An arginine juts from a loop of the target, a PilZ domain-containing protein from Treponema, offering a positive charge beside a patch of hydrophobic strand residues. Facing it is a helical minibinder of 72 residues.

Target sequence: MGIATSQQLTKYYDQYRDTEITFTKDIIRALGLDPRQVYVKCNGGQWPCIINSTSFQHAKIIVGTKGGAFQALAAKNNPTANLRFCFNEQEGDGIITFLVSSRVAEIRPYMNSKDLVIVTLQFAARPPDDLIEICGRLLEANANAVRRREERIPITEDSKRKLNLAKEECNVIVQSVPRHCVVRDISFSGARVILIGLSQYLAGKEAILRLEFNEPSEIISIRGTIVAADLIQGRKDICIASLKFDESSLPLSFKMHLNTYLTAVRKVQLSASEQIAQQKAAQEAQSAQAVQAQPAPSAQSVARAAVSALAQQTGLVPPAQAQAQNAAQSAPQAAPAQAQPAAPAQPAASSEQAASPAPASAEAAAAPQA

Starting binder sequence: MTYEEIKELFKEKFKEFVKEKGGKVTKKDLIDFAFDFVDELEDEEELDDKEAKALRLFAISDIADEFKLKEE

Computed backbone of the complex, before any changes:
Amino acid sequence: MGIATSQQLTKYYDQYRDTEITFTKDIIRALGLDPRQVYVKCNGGQWPCIINSTSFQHAKIIVGTKGGAFQALAAKNNPTANLRFCFNEQEGDGIITFLVSSRVAEIRPYMNSKDLVIVTLQFAARPPDDLIEICGRLLEANANAVRRREERIPITEDSKRKLNLAKEECNVIVQSVPRHCVVRDISFSGARVILIGLSQYLAGKEAILRLEFNEPSEIISIRGTIVAADLIQGRKDICIASLKFDESSLPLSFKMHLNTYLTAVRKVQLSASEQIAQQKAAQEAQSAQAVQAQPAPSAQSVARAAVSALAQQTGLVPPAQAQAQNAAQSAPQAAPAQAQPAAPAQPAASSEQAASPAPASAEAAAAPQA
Amino acid sequence: MTYEEIKELFKEKFKEFVKEKGGKVTKKDLIDFAFDFVDELEDEEELDDKEAKALRLFAISDIADEFKLKEE
Repeated sequence: MGIATSQQLTKYYDQYRDTEITFTKDIIRALGLDPRQVYVKCNGGQWPCIINSTSFQHAKIIVGTKGGAFQALAAKNNPTANLRFCFNEQEGDGIITFLVSSRVAEIRPYMNSKDLVIVTLQFAARPPDDLIEICGRLLEANANAVRRREERIPITEDSKRKLNLAKEECNVIVQSVPRHCVVRDISFSGARVILIGLSQYLAGKEAILRLEFNEPSEIISIRGTIVAADLIQGRKDICIASLKFDESSLPLSFKMHLNTYLTAVRKVQLSASEQIAQQKAAQEAQSAQAVQAQPAPSAQSVARAAVSALAQQTGLVPPAQAQAQNAAQSAPQAAPAQAQPAAPAQPAASSEQAASPAPASAEAAAAPQA
Repeated sequence: MTYEEIKELFKEKFKEFVKEKGGKVTKKDLIDFAFDFVDELEDEEELDDKEAKALRLFAISDIADEFKLKEE
């Protein structure tokens, strides 16, 4: 099951509706496609086939002209063809399998061969959400590699988890010599690494940064150039080196890892904004009830405490990005200037037994239920 | 090597594989063998993307029929 929201899936579908992805070796690996498990089902038969490409509107498959698949797909009645996709989950051990209902729209020779054809299968309807999510993430990763190329991700325990980065200890290879380093931050366009020893002479040299990731488990090599290497203040034996990546050769799997981080940060920000909105609605409802019974703590003071606590939890997100998302999500009813605190004061027994906040105790004193 | 030369090399290597297994080769074994063979040649840049797809299809359709392999 995917981690994208229904709203995100709609955005992917609308934005990338006609964008075609060709299943090259790198794309197959990045998406986790199992090309051995792609089948076309038609007229009661099923046949393995080789998938060439897909969009959210169609897929192109390769079949031989001498097999039963071609005869079934080329039938005059233009029957329904069901295309079976199989993907391995990138963040787990699961397998994602689904059928997409389609009709043959076109058959053409493949490689100018009389024995091979490429068949365009036009989807009958919007494809399954899993296809939209899997392909949409790759397309978004490529777009963000351009639009958000300069955004640095500091390496922390939280960002390592969101990136699926196994560890910050890594190697930078210069002139074929691996050097141990610690990655401090990364972006789509570069990285900064900490090196021990006399490393200032590395400035200007070509380098390969090797980073170890999980889910899937892999070591990714990223080509670039060391554009600066300077001593860290107060130490004669430690340098910080700035790498500029060769973005034209940036591995697709690396882009996917960075995009997974950006997606995870966006989800945290959306959840925090929803919690603030729910807490304000509950405080307003509680204040309305308290007017009937007792003076209660002002909703403004409780909301201010919750907003301050939420801001402490979200301090790992770049301020510009977090502020932009809060602004886009802060309806006028929210007090967005303090939109990031997270520690609401409501323990609330109310979720299980009810639809209602705290019980009658709120009516006797202040209605502090949440 | 040309695509056609690679197809003939595949046939030779698969025949050797079948002999090593004592003739007990399934369609799954062929598919696994073929995809591993093609993957290695793609890594060595001896095949482009179109050729790799064509060779994989050749294996799963034509070679499977030629050797009359079973599904298991």

Every structure and outcome here reflects a computer prediction of the interface, not a laboratory measurement.

That arginine, target R36, forms salt bridges with D32 and D36 on binder helix 2, while the binder's I31 and F35 rest against it. Farther along, binder D39 and D43 engage target K25. Helix 3 lays K53, R56, L57 and I60 around target I50, and brings K50 and A54 against the target loop bearing Y110 and M111. Each variant mutates the incumbent, the best binder design so far.

## Variant 1

Problem: What follows from F35L and D36E in helix 2, with A54E and R56P in helix 3?

Solution: The variant is predicted to bind far more weakly, and the starting design stays. No reliable pose emerges, so only the old contacts offer clues. Binder F35 lay against target P35 and R36, and binder A54 against M111. A charge beside that methionine may be unwelcome, and proline may distort the helix where it meets target I50, but neither effect is isolated.

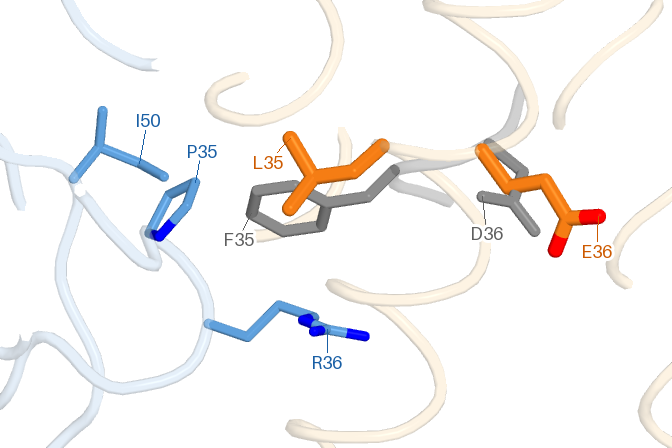
F35L and D36E near target P35, R36 and I50, with old side chains gray, new ones orange and target residues blue. These views use one predicted model apiece and draw its polar contacts as dashes; some don't hold up in repeat predictions, and the text doesn't count them.

## Variant 2

Problem: How does the binder fare with D36Q in helix 2 and E51W, L57S and I60W in helix 3?

Solution: It is predicted to bind more weakly, so the mutations are dropped. Glutamine gives up the salt bridge to target R36, and serine only grazes target I50, I62 and L116, which leucine covered. The tryptophans do find partners, W51 on target M111 and W60 on P48, C49 and I50, but apparently do not compensate.

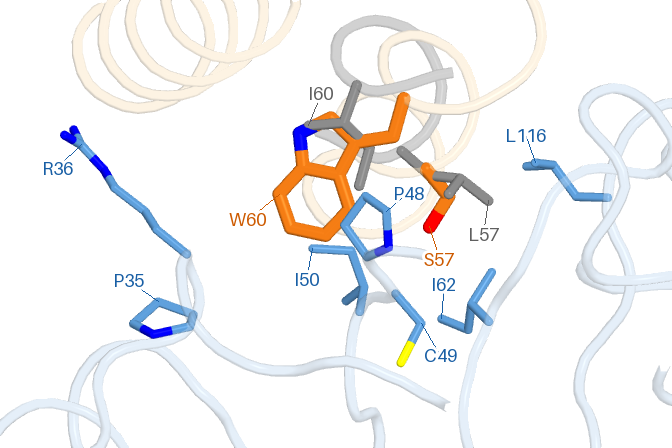
I60W and L57S beside target P48, C49, I50, I62 and L116.

## Variant 3

Problem: What do the conservative mutations E42D and L57V do alongside I60R, a new charge on helix 3?

Solution: Together they are predicted to destabilize the complex, and the incumbent stands. Valine keeps leucine's partners, and arginine still touches target P48 and I50 while hydrogen-bonding to the backbone of C49. The cost may lie elsewhere: binder D39 loses its backbone hydrogen bond with target K25, and binder D62 approaches the like-charged target D115.

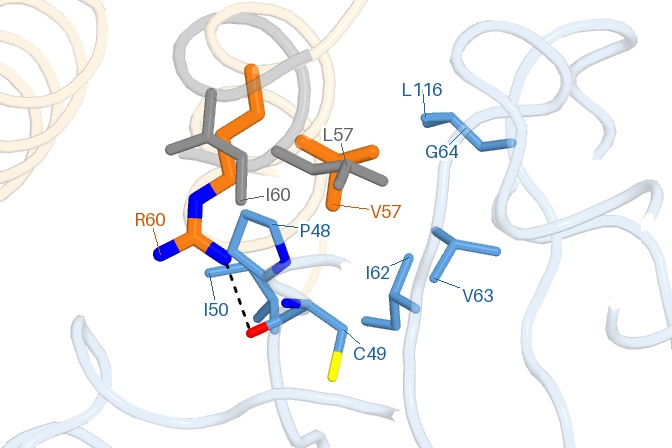
L57V and I60R with target P48, C49, I50, I62 and L116.

## Variant 4

Problem: Suppose helix 2 takes F35W and D39Q, and helix 3 takes K50M and K53N. What happens?

Solution: Much weaker binding is predicted, and nothing is kept. Binder K53 had reached across target I50, N52 and I62 and hydrogen-bonded to the backbone of F23; the shorter asparagine retains only I50. The hydrogen bonds from binder positions 39 and 50 also vanish, and tryptophan lacks phenylalanine's contact with target P35. The combined loss of polar anchors is a plausible cause.

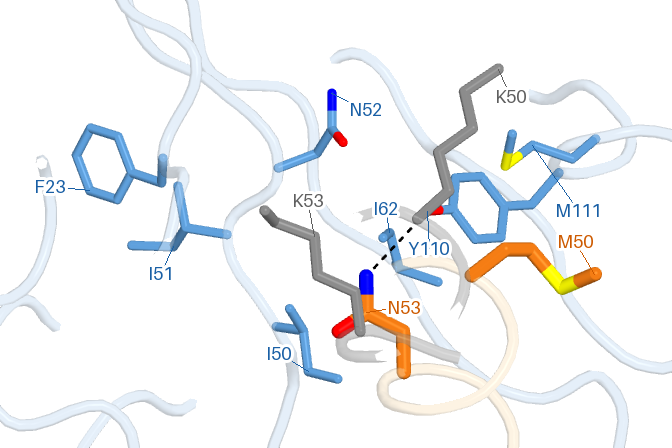
K53N and K50M among target F23, I50, N52, Y110 and M111.

## Variant 5

Problem: D49S, K50L and R56A each remove a charge from helix 3. How does the complex respond?

Solution: It is predicted to be greatly destabilized, leaving the incumbent in place. The original side chains met target T24, the Y110 and M111 loop, and I50, respectively. Changing them together may loosen the helix, though the variant's placement is too uncertain to tell.

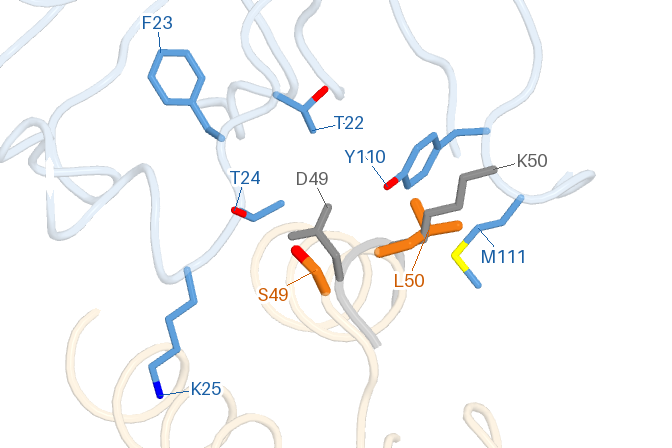
K50L and D49S, overlaid on the earlier design's pose, near target T24, K25, Y110 and M111.

## Variant 6

Problem: What is the effect of adding aromatic rings through I31W in helix 2 and K50W and L57Y in helix 3?

Solution: This binder is predicted to bind far more weakly and is set aside. It cannot be placed with confidence. Binder I31 had touched target R36, K50 had bonded to target Y110, and L57 had nestled against the strands. Bulky rings might crowd any of these sites.

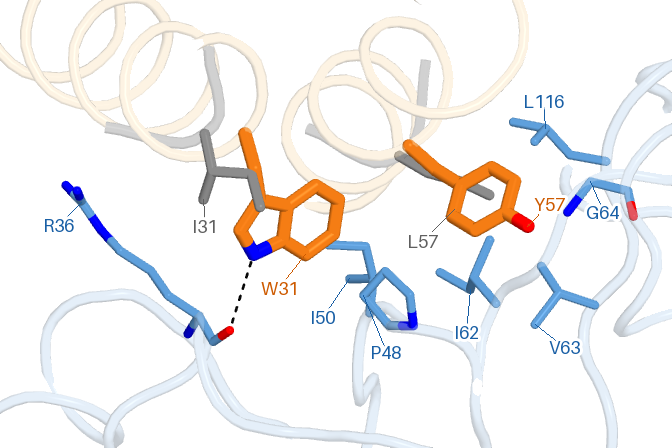
L57Y and I31W alongside target R36, P48, I50, I62 and L116.

## Variant 7

Problem: Where does E42R in helix 2 lead when combined with D49N, L57F and I60Q in helix 3?

Solution: The prediction is a strongly destabilized complex, so the starting design remains. Again there is no trustworthy pose. Binder E42 scarcely met target K25, whereas L57 and I60 both covered target I50. A rigid ring at 57 or a polar amide at 60 may suit that surface poorly.

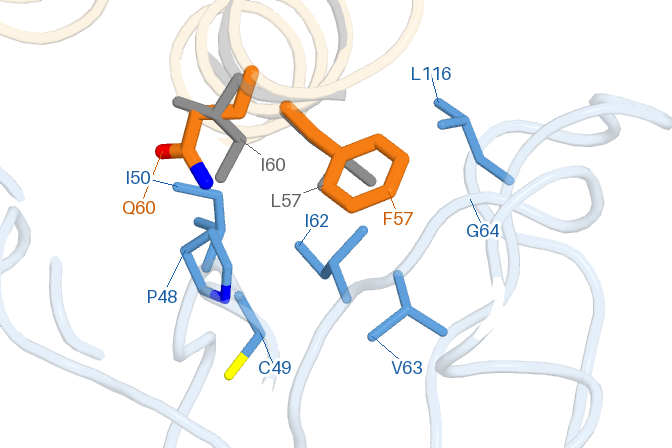
L57F and I60Q, overlaid on the earlier design's pose, with target P48, I50, I62 and L116.

## Variant 8

Problem: What if I31V and E42Q in helix 2 accompany R56E and L57R in helix 3?

Solution: Predicted binding is about the same, and the incumbent is retained. Glutamate 56 still leans on target I50, and arginine 57 touches I50, I62, V63 and L116 as leucine did. Long charged residues have hydrocarbon stems, which may supply this packing. Binder D39 also gains a salt bridge to target K25, possibly offsetting some cost.

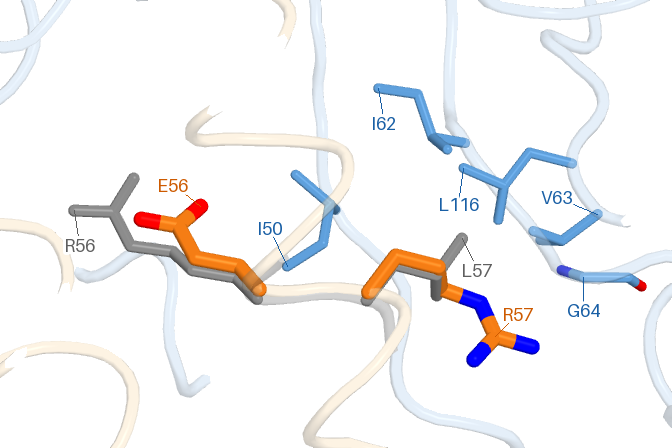
L57R and R56E facing target I50, I62, V63 and L116.

## Variant 9

Problem: How do K50E and L57A in helix 3, plus L69I in a binder loop, affect the complex?

Solution: They are predicted to stabilize it, and this variant becomes the incumbent. Glutamate 50 preserves the backbone hydrogen bond with target Y110 despite the reversed charge. Alanine 57 touches only target I50 and I62, and position 69 still has no lasting contact.

Binder I31 now reaches target P48, F35 reaches target I50, and D39 trades its bond with target K25 for a salt bridge to R36. Perhaps alanine lets the helices settle differently. Smallness alone is an unlikely explanation, since variants with serine or valine here did worse and one with arginine held level. Alanine, leucine and arginine all favor helices, which may matter, but each test involves other mutations.

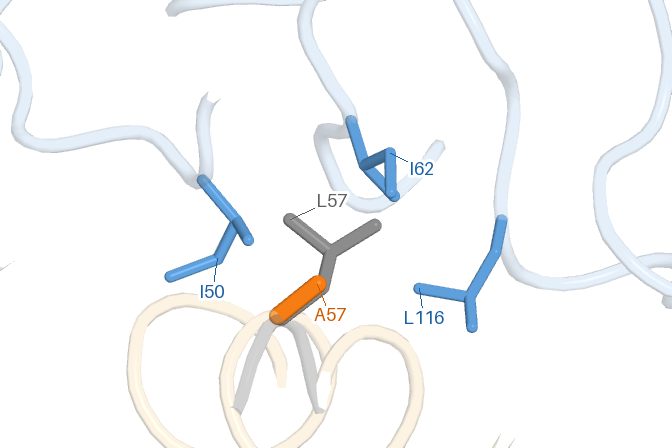
L57A, with the old binder overlaid on the new pose, beside target I50, I62 and L116.

## Variant 10

Problem: What comes of F35H in helix 2 with D49E and D62Y in helix 3?

Solution: The predicted stability is essentially unchanged, so none is carried forward. The binder shifts, and gains seem to balance losses. Glutamate 49 hydrogen-bonds to the backbone of target K25, and tyrosine 62 removes a negative charge near target D115. However, histidine 35 loses target P35 and I50, and the hydrogen bonds to target Y110 and F23 disappear.

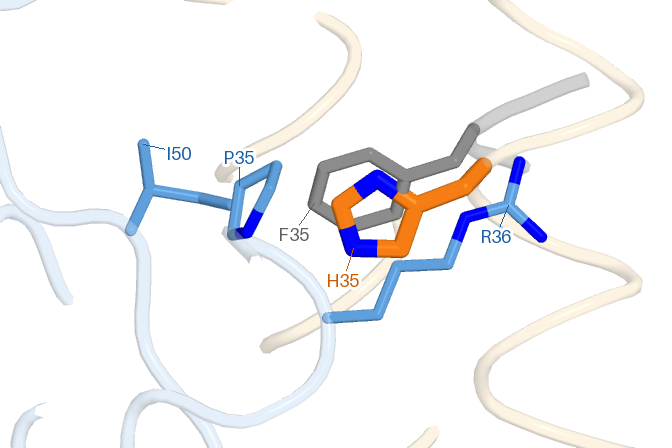
F35H next to target P35, R36 and I50.

## Variant 11

Problem: Helix 3 receives A54M, R56K and I60L, and the binder's tail receives E71Q. What is the result?

Solution: The variant is predicted to bind more tightly and takes over as incumbent. Where alanine 54 touched only target Y110, flexible, hydrophobic methionine spreads over Y110, M111 and L116. Lysine 56 and leucine 60 keep their predecessors' partners, and glutamine 71 settles on target W47. Binder S61 and D62 gain packing with target G64 and K66. The broader coverage plausibly outweighs the loss of binder D39's salt bridge to R36 and binder E50's hydrogen bond to Y110.

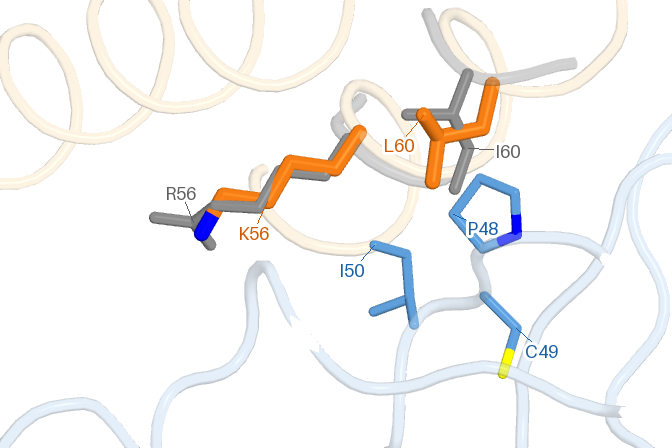
I60L and R56K against target P48, C49 and I50.

## Variant 12

Problem: E50K, L60I and Q71E restore starting residues. Does that matter?

Solution: The binder is predicted to bind about as tightly, and the incumbent stays. Lysine 50 recovers the backbone hydrogen bond with target Y110, isoleucine 60 covers the same patch as leucine, and glutamate 71 lets go of target W47. Since this joint reversal changes little, the earlier gains may owe more to L57A and A54M, although R56K and L69I are never separated from them.

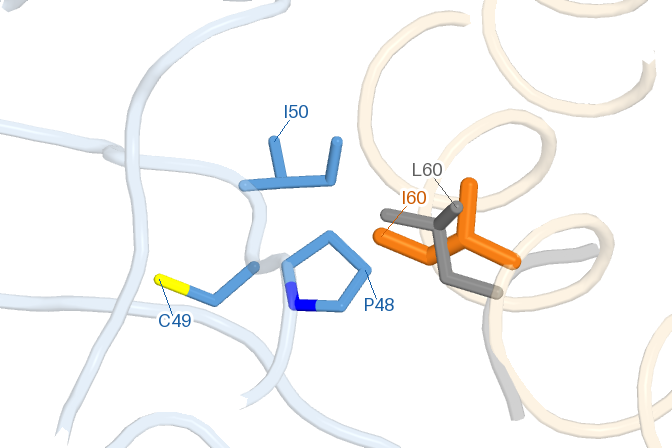
L60I beside target P48, C49 and I50.

## Variant 13

Problem: How does the design respond to D32S in helix 2 with F58I and D62E in helix 3?

Solution: The mutations are predicted to destabilize the complex severely and are discarded. Serine 32 cannot keep the salt bridge to target R36. Glutamate 62 preserves the charge yet loses the salt bridge to target K66, suggesting that side-chain length matters. Isoleucine 58 gains packing on target L116 and binder D39 pairs with R36 again, but these seem too little to repay the losses.

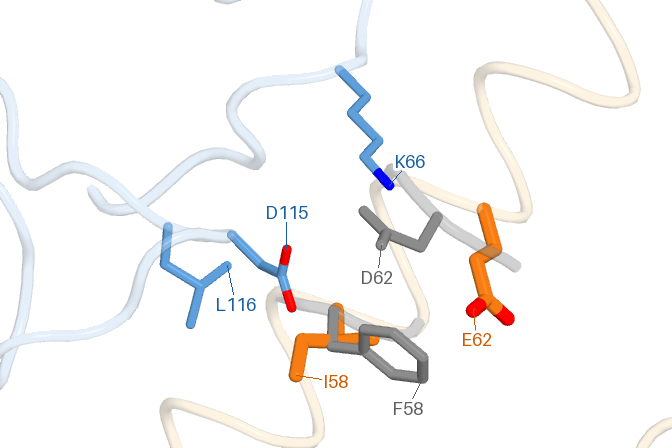
D62E and F58I near target K66, D115 and L116.

## What the target wants

The best design overall is variant 11, which carries K50E, A54M, R56K, L57A, I60L, L69I and E71Q. It is predicted to bind far more tightly than the start, with a confidently modelled interface.

Final binder sequence: MTYEEIKELFKEKFKEFVKEKGGKVTKKDLIDFAFDFVDELEDEEELDDEEAKMLKAFALSDIADEFKIKQE

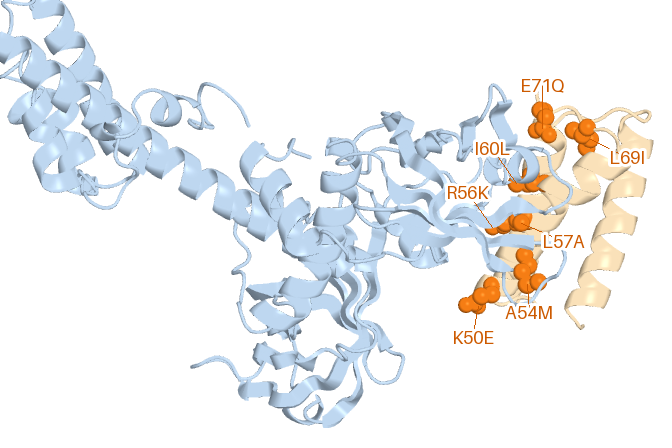
The whole final complex, with the target pale blue, the binder pale orange and side chains that differ from the start as orange spheres.

The predictions favor acidic binder residues opposite the target's positive charges: D32 and D36 for R36, D43 for K25, and D62 for K66. They also favor phenylalanine at binder position 35, spanning target P35, R36 and I50, and a long lysine at 53, hydrogen-bonding to target F23 and N52.

Along helix 3, the preferred combination has methionine at 54 against target Y110, M111 and L116, alanine at 57 over the strands, and leucine or isoleucine at 60 on target P48, C49 and I50. Binder positions 50 and 56 appear to accept long side chains of either charge.

The predictions disfavor designs with proline within helix 3, aromatic rings at 57, hydrophobic replacements at 50, a shortened side chain at 53, or neutral residues at 32 or 36. Because the mutations always come in groups, each of these preferences remains an inference.